Mutating a nanobody against the MxaD protein

The target is the MxaD protein from Haloactinopolyspora alba.

Target sequence: MPHAEATATIATDADTLWRVAGDFGSVGAWHPWLTSTSTDGAEPGARRTAIAADGSQQIEQLVHIDPANRYYRYTMESTPLPVADYVAEFRIDPIDGSSCVIRWTADFRATSGQEADAVDTVQSFLAAGVEELRQRHA

Starting nanobody, numbered sequentially along the chain: QVQLVESGGGLVQAGGSLRLSCVVSGSYFDMGTMGWYRQAPGKQRELVAAIRPSGRTYYVDSVKGRFTISKDNAKKTVYLQMNSLKPEDTADYFCNLKSLLSGFTEVWGQGTQVTVSS

A model of the two together, with the target as the first chain:
């Protein structure tokens, strides 16, 4: 099963980063490819609608959130991307009082014969977000 | 919306070099595949080179080793360095942006003419 992952060490503590990036409905406030997000809640079952700069839309559903351990998992309900069975996790782990590690992962199936392109696209999306957060705290 | 403006074309002797630039105004430069296409008179437009947000590149075989695509994200500019130019490289060169997130959203520039004389 195809897997994409972006990771970085961030020069801020895990709780500070979680307040910025751990809100399921706020990904459009920091991800450089997104212009907005909206959400109908913050609990499992909630949906977020992410609008990208090209006008495309993705609808994602929160499956699990654990604020104490600073991660959440979600699935893709609607997307123009050639992927299916998409499950992602966004996680922030502490290193020490002034740094943490972000890991953003996705597992999915490519629905077209161009699996490598689908993986490259998902990888690029995750990496762009992680790198933005790293630069904001550098 | 998004606009692409090419520059750097002109007349050059065979064996010479040119560098094309394409400046992107508007959104989604960082989320799209940038490409250079060319069209000679009476021919179909063909992909010459492309660069994805990841930095992965593609080149048509006829230019491999002679042309290099690169980009500068801060300037929202994509470049095509063309070395060892041949008369058969003569064409209008067009910049193209295709979003990774939607398969059919693409934008074209107006083109810049490259003429390679023997």
């Amino acid at each position: 099963m195809p897997h994409a992952e972006a990771t970085a060490t961030i020069a801020t503590d895990a709780d500070t980063l979680w307040r910025v990036a751990g809100d399921f409905g706020s990904v459009g406030a920091w991800h450089p490819w997104l212009t907005s997000t909206s959400t109908d809640g913050a609990e499992p079952g909630a949906r977020r609608t992410a609008i990208a700069a090209d006008g495309s839309q993705q609808i994602e559903q929160l499956v699990h959130i654990d604020p104490a351990n600073r991660y959440y998992r979600y699935t893709m309900e609607s997307t123009p991307l050639p992927v299916a069975d998409y499950v992602a996790e966004f996680r922030i782990d502490p290193i020490d009082g002034s740094s943490c590690v972000i890991r953003w992962t996705a597992d999915f199936r490519a629905t077209s014969g161009q699996e490598a392109d689908a993986v490259d696209t998902v990888q690029s999306f995750l990496a762009a977000g992680v790198e933005e957060l790293r630069q904001r705290h550098a | 919306q998004v606009q692409l403006v090419e520059s750097g074309g002109g007349l050059v002797q065979a064996g010479g070099s040119l560098r094309l630039s394409c400046v992107v105004s508007g959104s989604y430069f960082d989320m799209g595949t940038m490409g250079w296409y060319r069209q000679a008179p009476g021919k179909q437009r063909e992909l010459v080179a492309a660069i994805r947000p990841s930095g992965r590149t593609y080149y048509v075989d006829s230019v491999k080793g002679r042309f290099t695509i690169s980009k500068d994200n801060a300037k929202k500019t994509v470049y095509l360095q063309m070395n060892s130019l041949k008369p058969e490289d003569t064409a209008d060169y067009f910049c193209n942006l295709k979003s990774l997130l939607s398969g059919f959203t693409e934008v074209w520039g107006q083109g810049t003419q490259v003429t390679v004389s023997s």

All structures and binding effects here are computational predictions, not experimental measurements.

1. Once D to L at position 30 is introduced in CDR1, the predicted interaction with the target weakens sharply. Binder D30 only grazes target W33, so its contacts do not explain the loss. The variant cannot be placed reliably on the target, and the starting design remains the running best.

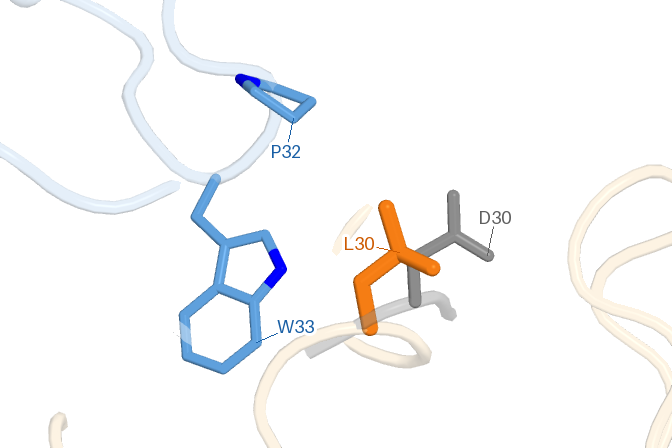
D to L at position 30 near target P32 and W33, with the old side chain gray, the new one orange and target residues blue. In every panel, a dashed line is a polar contact in that particular model; the text counts only contacts that most of the models share.

2. As a variant of the running best, the design with S to W at position 27 (CDR1) and R to N at position 52 (CDR2) is predicted to be a far weaker binder. S27 only brushes target A53, but R52 forms a salt bridge with target D120 and hydrogen bonds to T121 and the D117 backbone. Neutral asparagine cannot keep that bridge, though the bulky tryptophan may also be responsible. Neither mutation is kept.

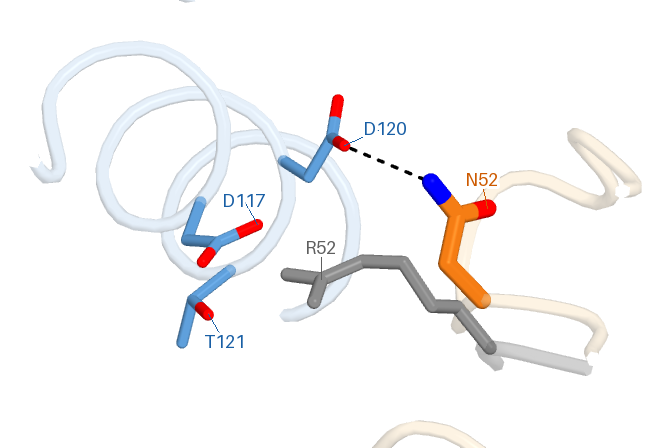
R to N at position 52, with target D117, D120 and T121.

3. When you put M to V at position 31 into CDR1, predicted affinity falls steeply. M31 lies against target W33, A53 and D54. Shorter, branched valine probably covers less of this patch, a loss this particular design seems unable to absorb. M31 stays.

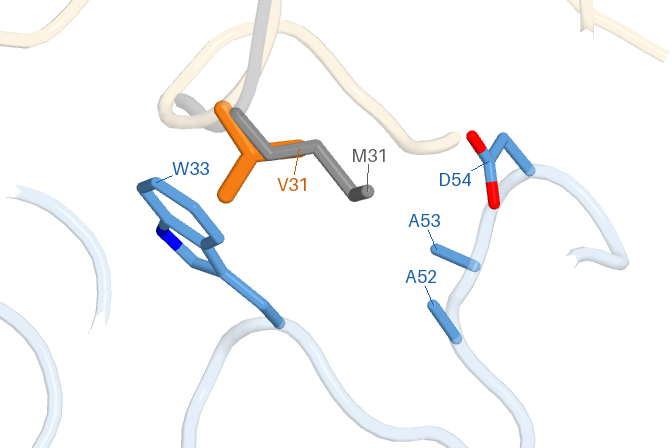
M to V at position 31, laid onto the earlier design's pose, with target W33, A52, A53 and D54.

4. Modelling P to S at position 53, in CDR2, suggests much poorer binding. P53 makes only glancing contact with target W33 and S124. Its rigid ring may matter more for shaping the loop that presents binder R52, S54 and R56 to target D120. The proline is retained.

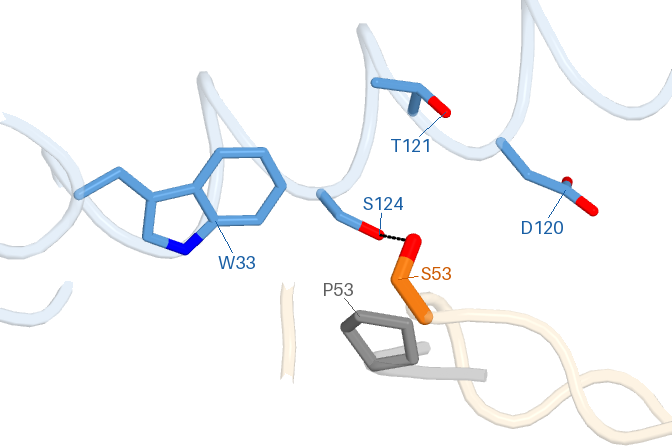
P to S at position 53, with target W33, D120, T121 and S124.

5. L to V at position 100, in CDR3, leaves the nanobody a stronger predicted binder. Valine rests against target W33 and T121, as leucine does, and binder M31 gains contact with target A52. The smaller hydrophobic side chain may let the surfaces settle together more closely. This design becomes the running best.

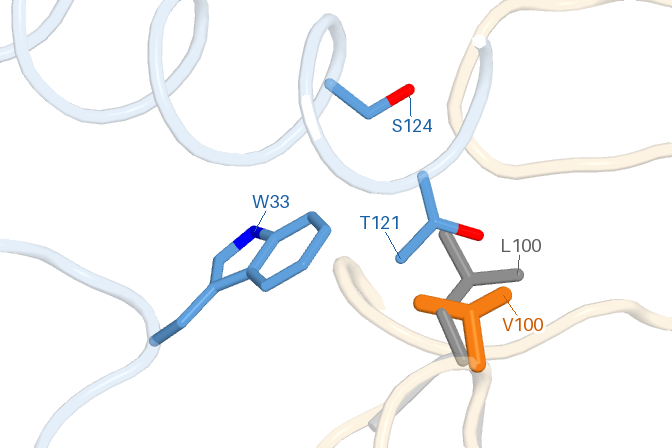
L to V at position 100, with target W33, T121 and S124.

6. Once M to I at position 31, T to V at position 33, Y to K at position 58 and S to R at position 102 are introduced, the modelled interaction weakens greatly. Beforehand, M31 covers target W33 and A52 to D54, and S102 in CDR3 hydrogen bonds to target D54. Binder T33 (CDR1) and Y58 (CDR2) make no lasting contact. The variant has no dependable pose, and no single mutation can be blamed. All are dropped.

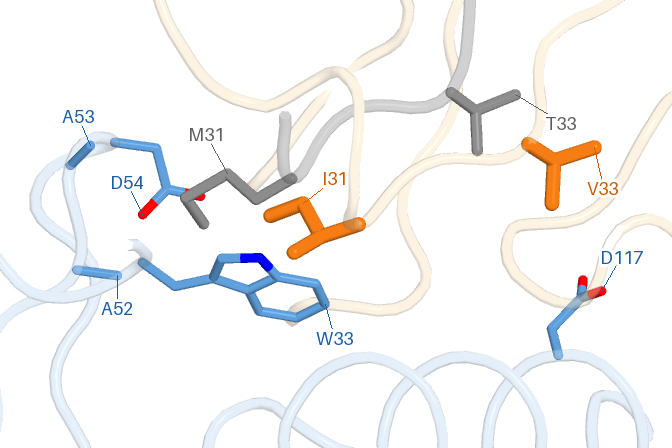
M to I at position 31 and T to V at position 33, with target W33, A52, A53, D54 and D117.

7. As a variant of the running best, the design with Y to I at position 28, D to L at position 30, S to R at position 102 and G to E at position 103 is a stronger predicted binder. In CDR1, I28 keeps tyrosine's contacts with target A53 and D54, and L30 gains a backbone hydrogen bond to target W33. In CDR3, R102 replaces serine's bond to target D54 with bonds to the D54 and G55 backbone, and leans on target S56. Position 103 stays out of steady contact. Arginine's reach plausibly helps, but its effect is not isolated. All four mutations carry forward, including the L30 that fares badly alone in trial 1.

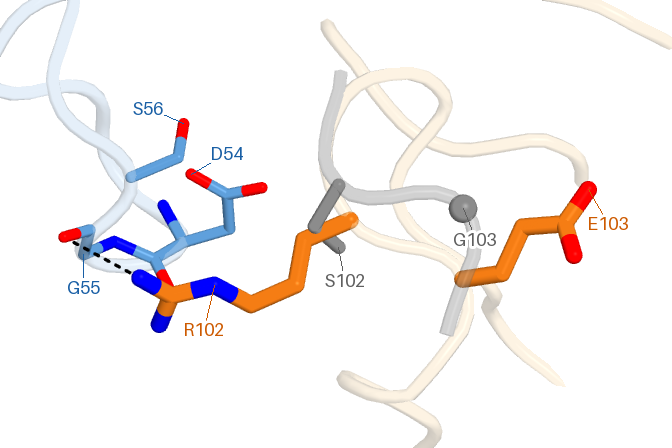
S to R at position 102 and G to E at position 103, with target D54, G55 and S56.

8. When you put S to G at position 27, S to D at position 99, R to K at position 102 and T to S at position 105 into the binder, predicted affinity drops sharply. S99 in CDR3 hydrogen bonds to target D54, which an aspartate would probably repel. Lysine may also fail to reproduce the hydrogen bonds of R102. Binder S27 and T105 only skim the target. The causes cannot be separated, and the running best stands.

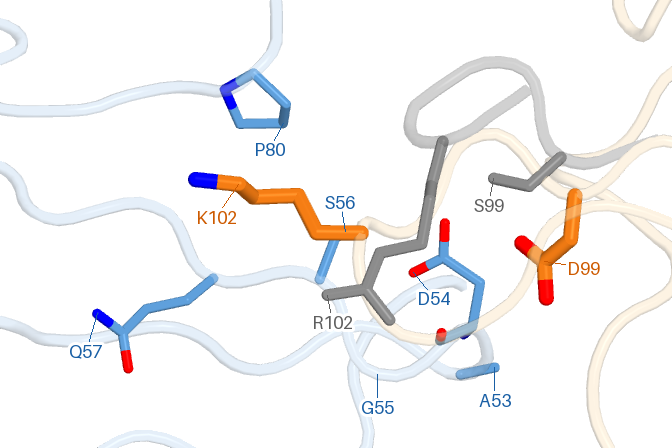
R to K at position 102 and S to D at position 99, laid onto the earlier design's pose, with target A53 to Q57 and P80.

9. Modelling M to L at position 31 with L to H at position 101 suggests far poorer binding. L101 in CDR3 meets target L81, a hydrophobic pairing that the more polar histidine may spoil. Branching at position 31 could also disturb the fit against target W33 and A52 to D54. Both mutations are discarded.

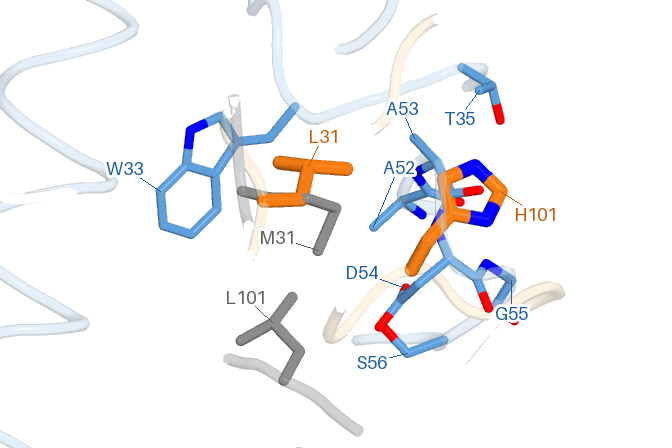
M to L at position 31 and L to H at position 101, laid onto the earlier design's pose, with target W33, T35 and A52 to S56.

10. M to V at position 31, tried on the current running best, leaves it a much weaker predicted binder. As in trial 3, no reliable pose emerges. This design apparently still depends on methionine's spread across target W33, A52, A53 and D54, and M31 is kept.

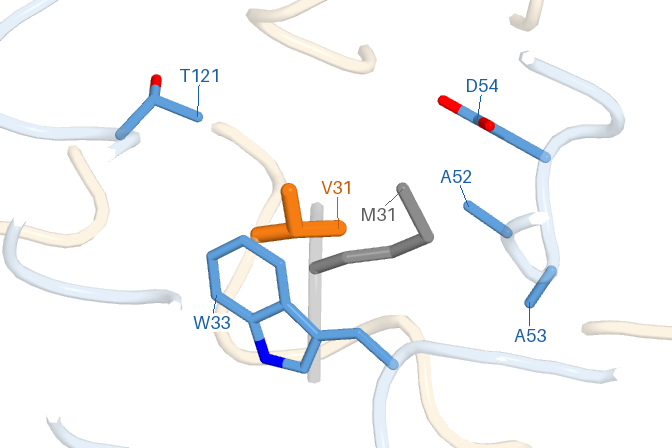
M to V at position 31, with target W33, A52, A53, D54 and T121.

11. Once I to Y at position 28 and R to D at position 102 are introduced, the predicted interaction weakens severely. Tyrosine fits against target A53 and D54 in earlier designs, so suspicion falls on binder D102. Its side chain cannot donate arginine's hydrogen bonds, and it would bring negative charge near target D54. Neither mutation carries forward.

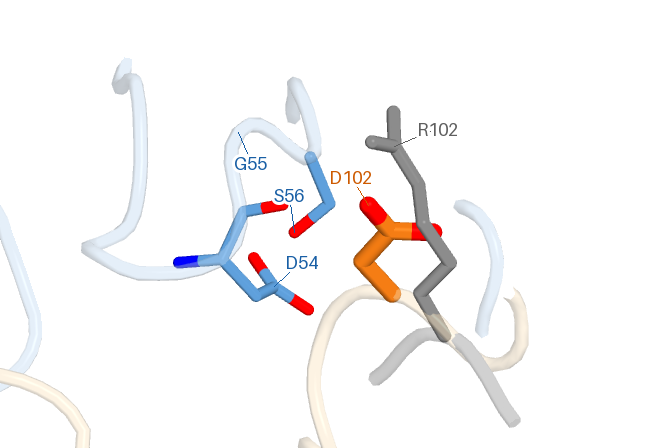
R to D at position 102, laid onto the earlier design's pose, with target D54, G55 and S56.

12. As a variant of the running best, the design with T to I at position 33 (CDR1) and T to V at position 105 (CDR3) is predicted to bind more strongly. The contacts do not explain this. Neither new residue touches the target steadily, T105's faint contact with target D54 disappears, and binder R52 loses its packing against target D120. Swapping threonines for nonpolar, similarly branched residues may steady the binder's own loops. This is the new running best.

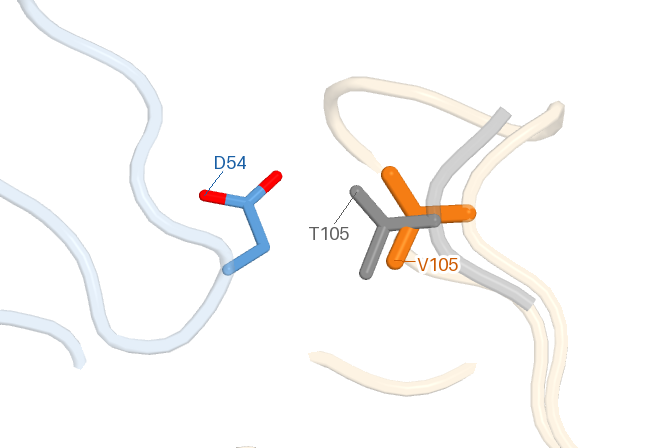
T to V at position 105, with target D54.

13. When you put M to V at position 31 into this binder, predicted affinity roughly holds. Valine keeps target W33 and D54 but loses A52 and A53. Meanwhile, binder R52 gains packing and a salt bridge with target D117, plus a hydrogen bond to its backbone, which may compensate. Only I33 and V105 distinguish this variant from that of trial 10, so together they appear to make valine tolerable. With no clear gain, M31 stays.

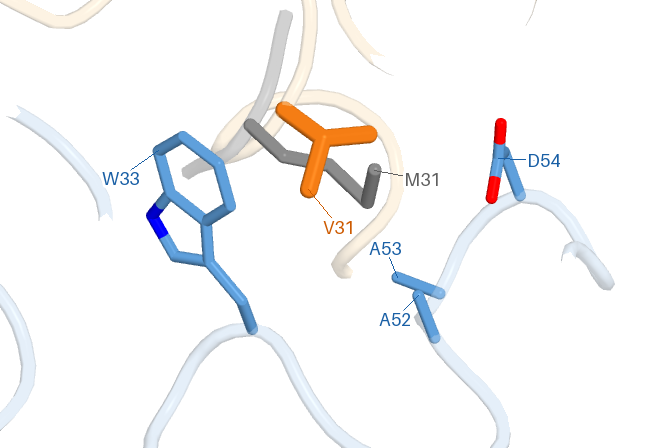
M to V at position 31, with target W33, A52, A53 and D54.

14. Modelling M to I at position 34, in CDR1, suggests essentially unchanged binding. Both residues are hydrophobic and neither makes sustained contact with the target, which is consistent with a neutral swap. The mutation is not adopted.

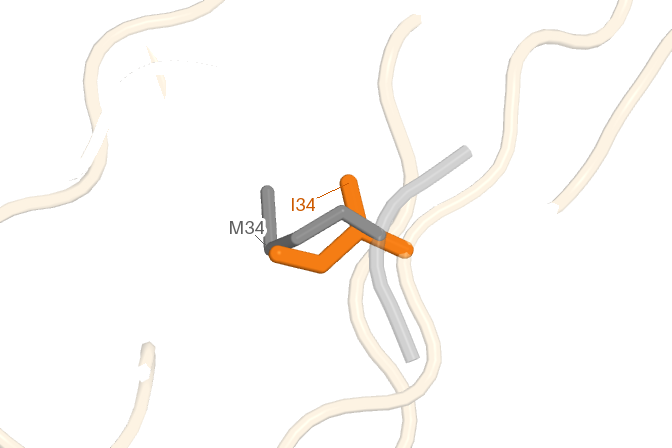
M to I at position 34, with no target residue close enough to be drawn.

15. M to V at position 31 with Y to E at position 58 leaves the nanobody about as good a predicted binder. Valine again gives up target A52 and A53. Perhaps offsetting this, binder R52 now rests against target D117, and binder L101 reaches target W33 and D54. Position 58 has no steady contact either way. The running best is unchanged.

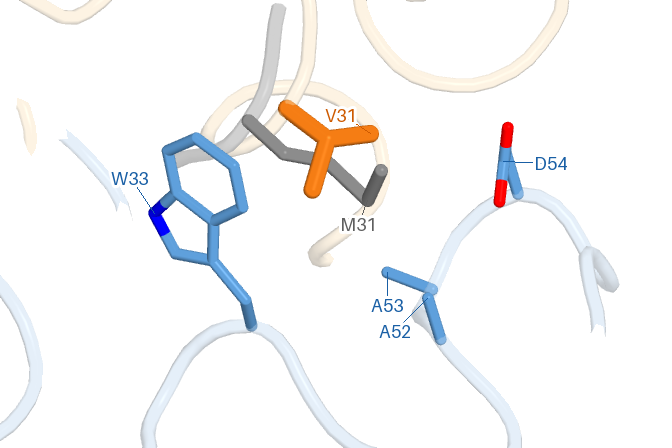
M to V at position 31, beside target W33, A52, A53 and D54.

16. Once L to R at position 30 and V to L at position 100 are introduced, the predicted interaction weakens. R30 keeps the backbone hydrogen bond to target W33 and adds contact with P32, while L100 still meets target W33 and T121. However, binder I28 loses target A53. Undoing trial 5 is a plausible cause, though arginine may contribute. Both mutations are dropped.

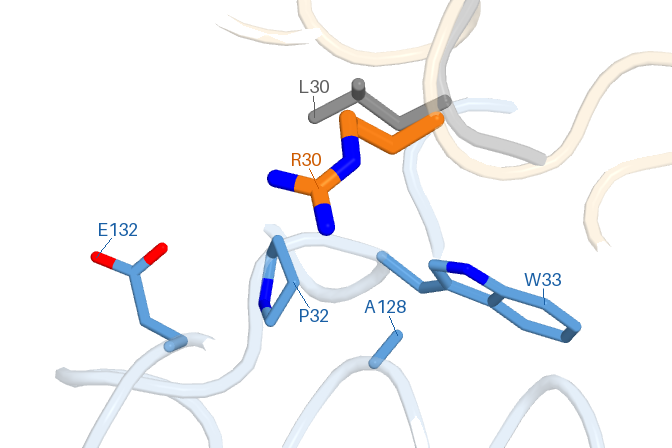
L to R at position 30, with target P32, W33, A128 and E132.

The best design overall comes from trial 12 and carries I28, L30, I33, V100, R102, E103 and V105. Its interface is modelled with confidence, and it is predicted to bind far better than the starting nanobody.

Final sequence: QVQLVESGGGLVQAGGSLRLSCVVSGSIFLMGIMGWYRQAPGKQRELVAAIRPSGRTYYVDSVKGRFTISKDNAKKTVYLQMNSLKPEDTADYFCNLKSVLREFVEVWGQGTQVTVSS

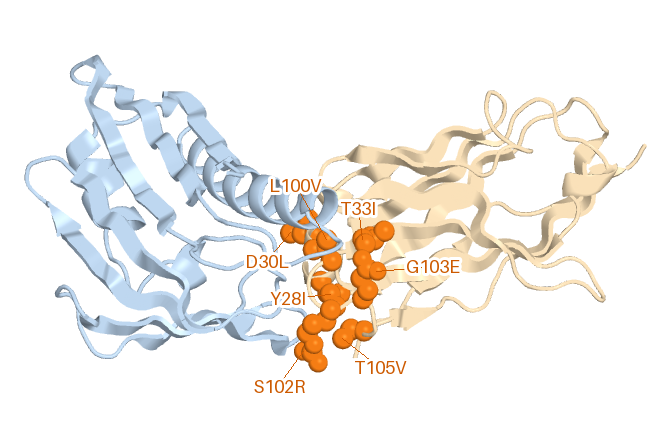
The final complex, with the target pale blue, the binder pale orange and side chains that differ from the start as orange spheres.

For this target, the predictions favor hydrophobic cover around its W33 and A52 to D54, supplied by binder I28, M31, P53 and a compact V100, with L101 against target L81. They also favor hydrogen-bond donors near target D54, with a small serine at binder position 99 and a long arginine at 102. Along the target's helix, they favor positive and polar side chains: binder R52 and R56 pair with target D120 and D117 respectively, and binder S54 hydrogen bonds to target D120 and S124. Away from direct contact, they prefer nonpolar I33 and V105 as a pair.

The predictions argue against serine at binder position 53, and against valine at 31 unless I33 and V105 are present. Less certainly, because these mutations come only in combinations, they discourage aspartate at 99 or 102, histidine at 101 and loss of the charge at 52.